# Designing a nanobody against a bacterial adenine DNA glycosylase

Target, adenine DNA glycosylase: MSRRETLHACYDALLAAHGHRAWWPARTPFEVCVGAVLTQNTSWKGVEKAIENLDAAGALAPRVLRSLDPARVEALIRPAGHFRVKTRRLANLLEYLDAACGFDFDALAARPMDAVRGELLEVKGVGPETADCILCYALGMPSFVVDAYTRRILSRHGLVPEDIDYHELRDYFMDVLDPDTALFNDFHAQLVRVGNLYCKARSPRCDVCPLSFMR

Starting nanobody, numbered sequentially along its chain: QVQLQESGGGLVQAGGSLKLSCTASGLTTDYYIMGWFRQIARKKREFVASISLLNGTINYLDSVKGRFIISRDDAKNTLYLQMNSLKPEDTAVYYCAAELLIFGPDPDEELVYWGQGTQVTVSS

The predicted pose of the binder on its target:
């Protein structure tokens, strides 16, 4: 099978087994952006608690969050870990979003993807994974997000080397798949689900994995 | 603990309609996808329809689009599946499910909760 056929067969199997993931778990594009910073090097459970704290404080509003004292932001996002660094990264991202679009995500989404991606990558504390999460999940742009789950799953199936870098792994998908935000959104989310339910770092559950046919 | 209780299954003639209900208890967060799955005799359980409790995103199995309608009554914590234009091929045990979207690394807790199932039989 070609790479394109293999990737489509992978996605179709995951979709049949579990349905759509409905990812990112956020109510607004701004909440996606905040979540993308908070998930850096932490669990989703810590991120959920940090988001709940921000919401209860009325700080899931861009201008409110930007107005808060850094010590207050640190206290609210403490459950996400690395909270002093993440507070600075959030401040940098908020400065960019205000300057670029005044927090008008529809306006930002109307711009060329490569231009917006280049700008996001210049924001201190925003790396390729965070930038692509914002592009795909907040702005509805066809950028494929890859992560440690993607690398682990594909390398265990012998499709990519274990040490493949972010850009090569992203291109593994984008070189052969047509630009389709709905597909890119859900495919990445399905791979996260596989990593969490089946293809665990320790003691993988390959006997019940929907991707077992690919061996 | 999340508990799901289905009702509304039964026998119906082809072309008929049924409405399934699933009452949920123990949902402590909006970070769930709720949905309907079905198991046709001697086959693996398959996805039918889902709705996100967080943002309301709805998805359907292609073969039921336009015939089935998923909906939710937030006040009653009840999920519905309106099944119209039923075909003998829709005969299955229908399960309500709730999947937790957010969990820690290496999760030990139950991530997907299932109801007991309700039989739908479509006669020709």
């Amino acid at each position: 099978m070609s790479r394109r056929e293999t990737l489509h067969a992978c996605y179709d199997a995951l979709l049949a087994a579990h349905g759509h993931r409905a990812w990112w778990p956020a109510r607004t594009p701004f909440e996606v952006c905040v979540g993308a910073v908070l998930t850096q090097n932490t669990s989703w459970k810590g991120v959920e608690k940090a988001i709940e704290n921000l919401d209860a404080a009325g700080a899931l509003a861009p201008r409110v969050l930007r107005s808060l004292d850094p010590a207050r932001v640190e206290a609210l996002i403490r459950p996400a870990g690395h909270f002093r660094v993440k507070t600075r990264r959030l401040a940098n991202l908020l400065e960019y979003l205000d300057a670029a679009c005044g927090f008008d995500f529809d306006a930002l989404a109307a711009r060329p993807m490569d231009a917006v991606r280049g700008e996001l990558l210049e924001v201190k504390g925003v790396g390729p994974e965070t930038a692509d999460c914002i592009l795909c999940y907040a702005l509805g742009m066809p950028s494929f997000v890859v992560d440690a789950y993607t690398r682990r799953i594909l390398s265990r199936h012998g499709l990519v080397p274990e040490d493949i870098d972010y850009h090569e792994l992203r291109d593994y998908f984008m070189d052969v798949l047509d630009p389709d935000t709905a597909l890119f959104n859900d495919f990445h989310a399905q791979l996260v689900r596989v990593g969490n339910l089946y293809c665990k770092a320790r003691s993988p559950r390959c006997d019940v994995c929907p991707l077992s046919f690919m061996r | 603990q999340v508990q799901l209780q289905e009702s509304g299954g039964g026998l119906v003639q082809a072309g008929g309609s049924l409405k399934l209900s699933c009452t949920a208890s123990g949902l402590t967060t909006d970070y769930y996808i709720m949905g309907w799955f079905r198991q046709i005799a001697r086959k693996k359980r398959e996805f039918v329809a889902s709705i996100s409790l967080l943002n309301g995103t709805i998805n359907y199995l292609d073969s039921v689009k336009g015939r089935f309608i998923i909906s939710r009554d937030d006040a009653k914590n009840t999920l519905y599946l309106q099944m119209n234009s039923l075909k003998p091929e829709d005969t299955a045990v229908y399960y309500c499910a709730a999947e937790l979207l957010i969990f820690g690394p290496d999760p030990d807790e139950e991530l997907v909760y299932w109801g007991q199932g309700t039989q739908v039989t479509v006669s020709s």

Every structure and every effect on binding described here is computed, not measured.

## Design 1

Q: The starting nanobody is our first reference. Its D30, in CDR1, forms a salt bridge with target R27. What does D30->F do?

A: The design ranks about the same, so the reference stays. F30 finds no lasting contact, which suggests the salt bridge contributes little.

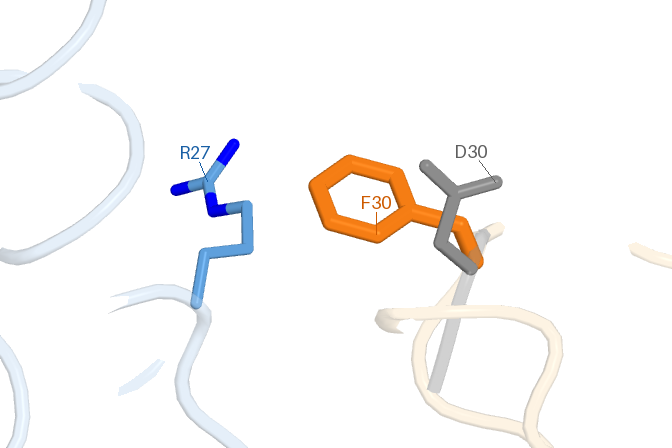
D30->F near target R27, with the old side chain gray, the new one orange and target residues blue. Here and below, any dashes link polar atoms that lie close in one sampled model; the text goes by what most predictions agree on, which may be fewer bonds.

## Design 2

Q: In CDR3, binder E99 lies against target R193 in a salt bridge, while binder P105 has no regular partner. How do E99->L and P105->S fare together?

A: The design is far less likely to bind, by the model, and cannot be placed reliably on the target. Leucine cannot balance arginine's charge and serine may loosen the loop; either could be responsible.

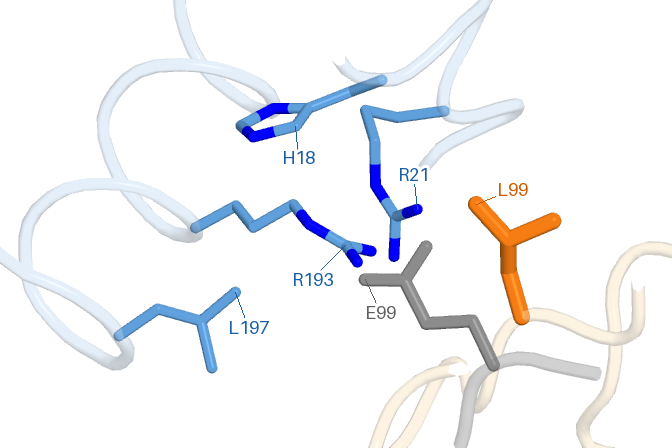
E99->L with target H18, R21, R193 and L197.

## Design 3

Q: Binder Y31, in CDR1, rests on target P25 and E48, and binder F103, in CDR3, on target N196. What follows from Y31->F with F103->G?

A: The pair ranks far lower, with no trustworthy binding arrangement. One swap removes a hydroxyl, the other a whole side chain, and their effects cannot be separated.

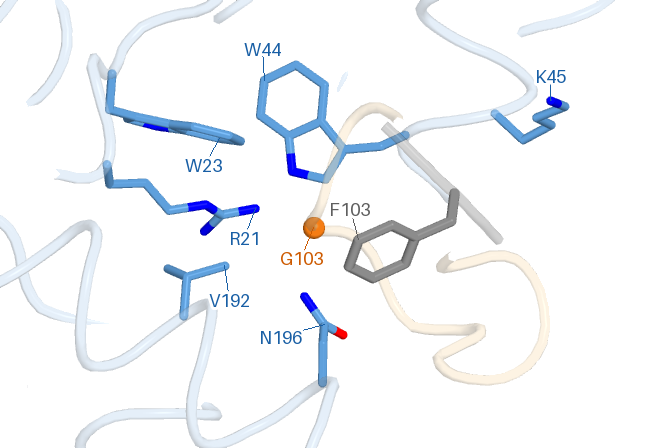
F103->G, overlaid on the earlier design's pose, with target R21, W23, W44, K45, V192 and N196.

## Design 4

Q: The backbone of binder P107, in CDR3, hydrogen-bonds to target K200. What happens with P107->G?

A: Predicted binding is essentially unchanged. G107 holds no contact, so neither the proline ring nor that bond seems essential.

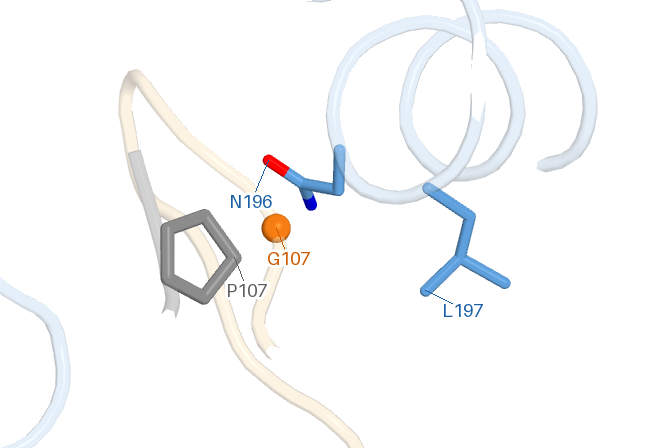
P107->G, with the old binder overlaid on the new pose, near target N196 and L197.

## Design 5

Q: Binder F103 leans on target N196. How does F103->P compare?

A: It ranks level with the reference, which stays. P103 meets target W23 and W44 instead, and binder Y31 also reaches W44. Proline sits well against aromatic rings, so this may be an even trade.

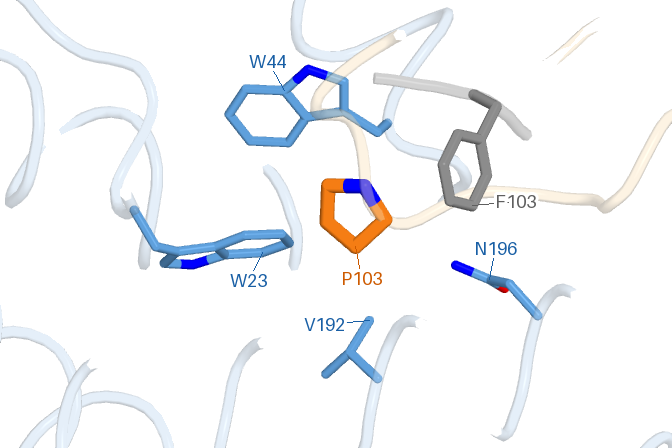
F103->P, with the old binder overlaid on the new pose, near target W23, W44, V192 and N196.

## Design 6

Q: Return to binder P107 and its backbone bond to target K200. What does P107->F do?

A: The design is about as likely to bind, by the model. F107 only grazes target W44 and N196, apparently finding no pocket to fill.

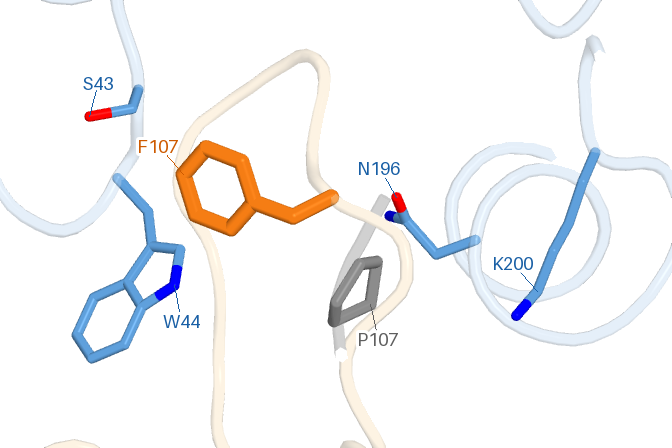
P107->F with target S43, W44, N196 and K200.

## Design 7

Q: In CDR3, binder I102 touches target P25, W44 and E48, and binder P107 bonds to target K200. What comes of I102->V with P107->E?

A: This design ranks higher and becomes the reference. V102 sits against target W44 and N196, while E107 just brushes K200. The smaller valine may let the loop settle, and glutamate may suit the nearby lysine, but neither swap is tested alone.

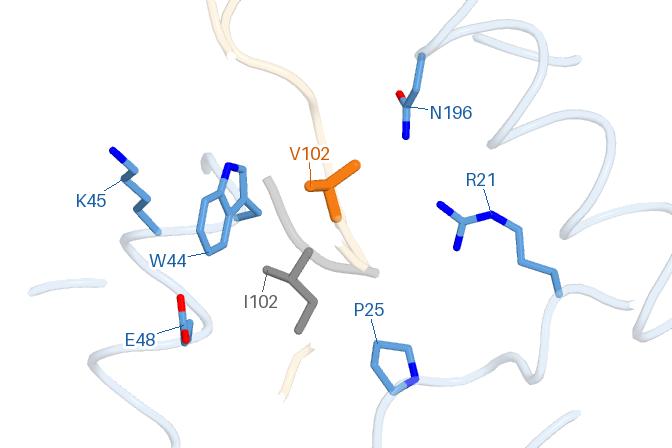
I102->V with target R21, P25, W44, K45, E48 and N196.

## Design 8

Q: Binder T29, in CDR1, hydrogen-bonds to target E48, and binder P105 now rests on target Y149 and N196. How do T29->V and P105->R fare?

A: A far weaker binder is expected. V29 still touches E48 but has no hydroxyl to bond with it. R105 meets target S43, and its backbone bonds to Y149. The lost threonine bond or the loss of proline's stiffness could explain the drop.

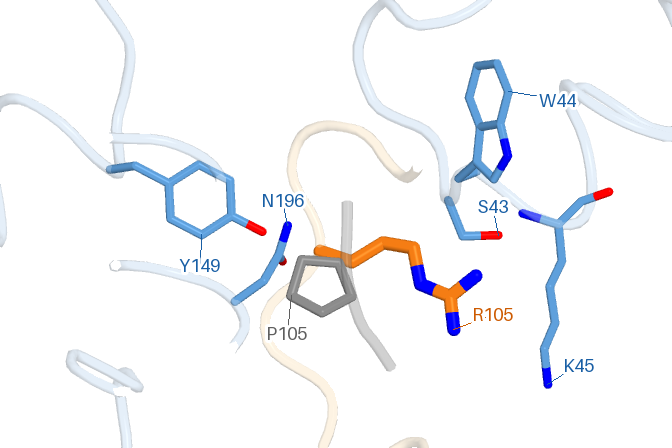
P105->R with target S43, W44, K45, Y149 and N196.

## Design 9

Q: Binder Y31 lies against target P25 and E48. What is the effect of Y31->W?

A: The ranking hardly moves, and the reference stays. W31 keeps both contacts, reaches target I51 and hydrogen-bonds to E52 on the same helix. However, binder F103 leaves target W24 and P25, and binder L100 leaves target W44, perhaps cancelling the gains.

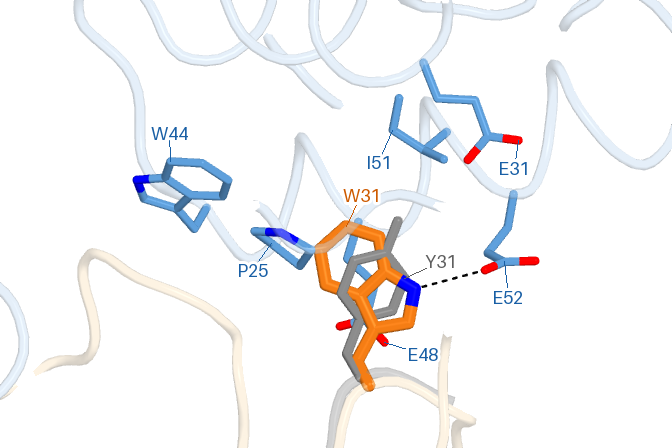
Y31->W with target P25, E31, W44, E48, I51 and E52.

## Design 10

Q: Binder I33, in CDR1, only skims target R21, while binder F103 now sits among target W24, P25, T39, W44 and V47. What do I33->L and F103->P do?

A: The design is more likely to bind, by the model, and is the new reference. L33 settles against R21, and P103 against target W23, W24, P25 and W44. The backbones of binder G104 and D106 gain bonds to target N196 and Y149, though binder E109 loses a salt bridge to target K45.

F103->P alone was neutral in the starting nanobody, so the gain may come from leucine's fit, or from proline suiting the altered CDR3.

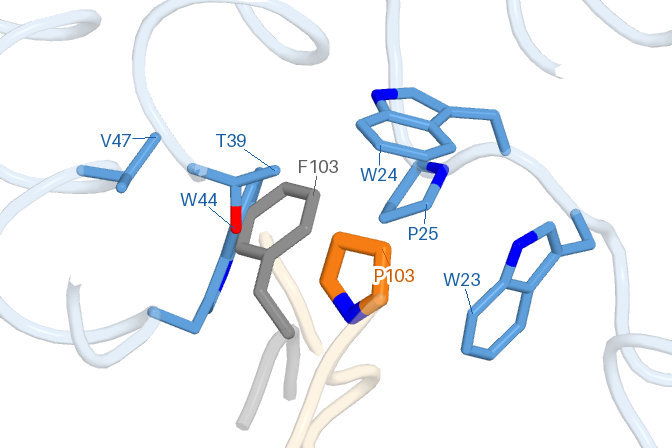
F103->P with target W23, W24, P25, T39, W44 and V47.

## Design 11

Q: Binder T29 bonds to target E48, and binder N59, in CDR2, touches target H20. What results from T29->H with N59->Q?

A: The design ranks far lower. Q59 adds a bond to the H20 backbone, but H29 touches E48 without bonding, and the link from binder G104 to target N196 disappears. As in design 8, losing the threonine bond is a suspect, though again a second swap clouds the cause.

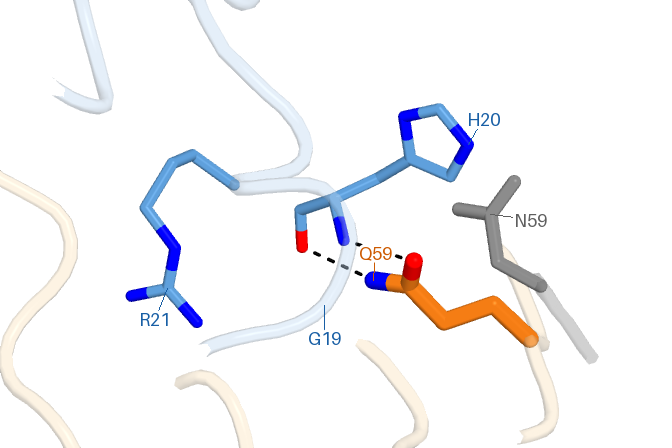
N59->Q with target G19, H20 and R21.

## Design 12

Q: Binder N55, in CDR2, hydrogen-bonds to the backbone of target A26. How does N55->R fare?

A: It is expected to be a stronger binder and takes over as the reference. R55 bonds to the backbones of both target W24 and A26. Arginine's length and multiple donors probably suit this loop's exposed carbonyls. Elsewhere, binder E109 regains target K45, and binder D106 loses its bond to target Y149.

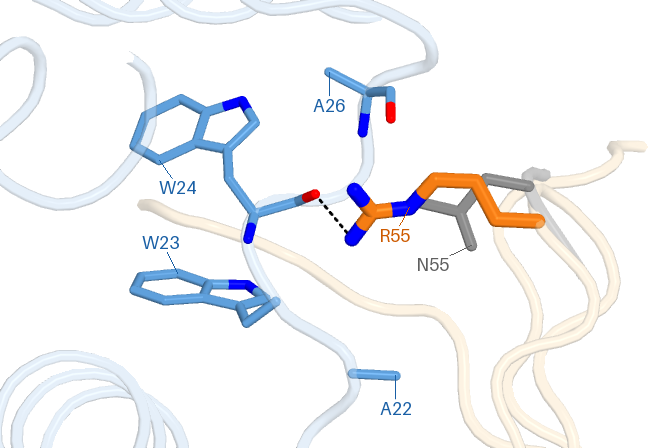
N55->R with target A22, W23, W24 and A26.

## Design 13

Q: Binder L33 rests on target R21, and binder L54, in CDR2, covers target P25, A26 and R27. What happens with L33->Q and L54->T?

A: Binding is far less likely, by the model. Q33 keeps R21 and bonds to the backbone of target H20 and A22, but T54 loses hold of the loop. Binder G104 and D106 also release target N196. The new bonds may not repay the lost nonpolar cover, though the blame cannot be assigned to one swap.

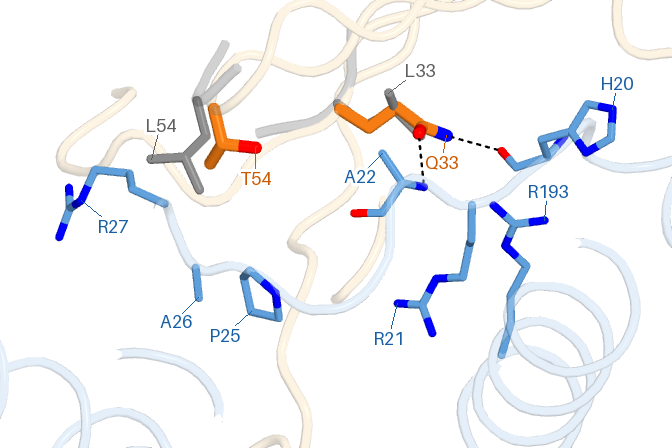
L33->Q and L54->T with target H20, R21, A22, P25, A26, R27 and R193.

## Design 14

Q: Binder V102 sits against target W44. What does V102->L do?

A: It ranks lower. L102 still touches W44, but the backbone bond from binder G104 to target N196 is gone. The longer side chain may nudge CDR3 out of position.

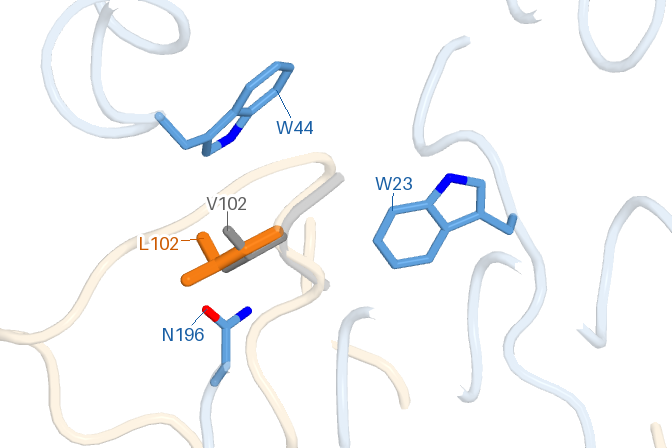
V102->L with target W23, W44 and N196.

## Design 15

Q: In CDR2, binder S52 lightly touches target A22, and binder R55 bonds to the backbone of target W24 and A26. How do S52->T and R55->D compare?

A: The model expects a weaker binder. T52 grazes A22 as serine did, while D55 makes no lasting contact. Unlike asparagine and arginine, aspartate cannot donate hydrogen bonds to carbonyls, making it the likelier cause.

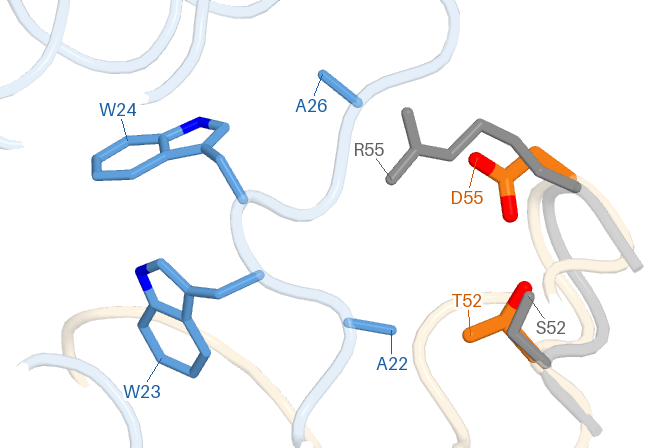
R55->D and S52->T with target A22, W23, W24 and A26.

## Design 16

Q: Binder L33 lies along target R21. What follows from L33->G?

A: The design ranks below the reference. G33 has no side chain to meet R21, and CDR3 contacts shift: the backbones of binder L100 and L101 bond to target R21 and W23, while binder G104 loses target N196. Leucine probably both covers R21 and supports the neighbouring loop.

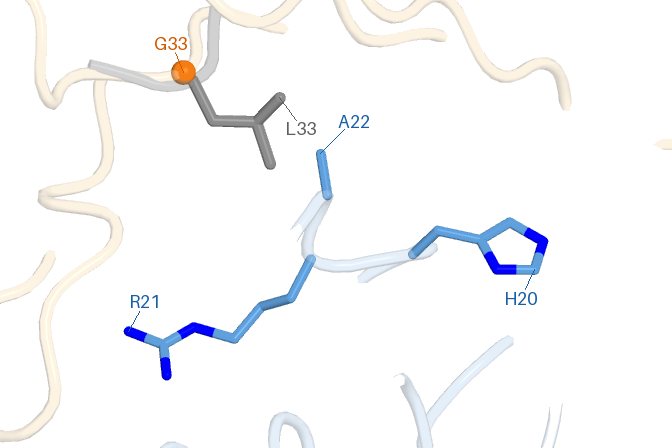
L33->G with target H20, R21 and A22.

## Design 17

Q: Binder Y31 touches target P25 and E48 and now hydrogen-bonds to target E31. Binder V102 rests on target W44. What do Y31->R and V102->P do?

A: This design is far less likely to bind, by the model. R31 forms salt bridges with target E31 and E48 but comes close to the positive target R27. P102 touches target P25 and W44, while binder L101 loses P25 and binder P103 loses target W24. Charge repulsion or a distorted CDR3 may outweigh the salt bridges.

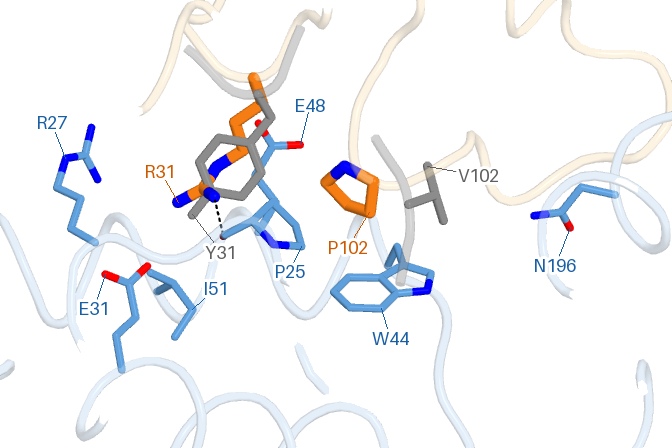
Y31->R and V102->P with target P25, R27, E31, W44, E48, I51 and N196.

## What this target wants from a binder

Design 12 is the best overall. It carries I33->L, N55->R, I102->V, F103->P and P107->E, ranks far higher than the starting nanobody, and has a confidently predicted interface.

Final sequence: QVQLQESGGGLVQAGGSLKLSCTASGLTTDYYLMGWFRQIARKKREFVASISLLRGTINYLDSVKGRFIISRDDAKNTLYLQMNSLKPEDTAVYYCAAELLVPGPDEDEELVYWGQGTQVTVSS

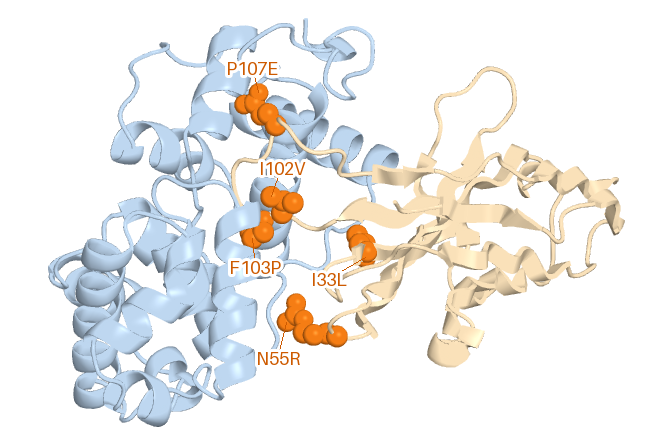
The final complex, with the target pale blue, the binder pale orange and side chains that differ from the start shown as orange spheres.

Along the target loop from R21 to R27, the predictions favor leucine at binder positions 33 and 54 and a long hydrogen-bond donor, arginine, at 55. Positions 33 and 55 have support from single swaps. Binder F37 and F47, in the framework, rest on target H18 but are untested.

Around target W44, the predictions favor compact nonpolar residues, V102 and P103, with the backbone of binder G104 and D106 bonding to target N196. Binder E99 pairs with target R21 and R193, and binder E107 ends up paired with target R152, although position 107 also tolerates glycine and phenylalanine. Near target E48, the favored binder residues are T29 and either tyrosine or tryptophan at 31. The case for E99 and T29 rests only on paired swaps.

The predictions argue against glycine at 33, leucine at 102 and, less certainly, aspartate at 55 or arginine at 31. They also caution against valuing a new hydrogen bond or salt bridge by itself, since several designs gain one, lose contacts elsewhere and rank lower.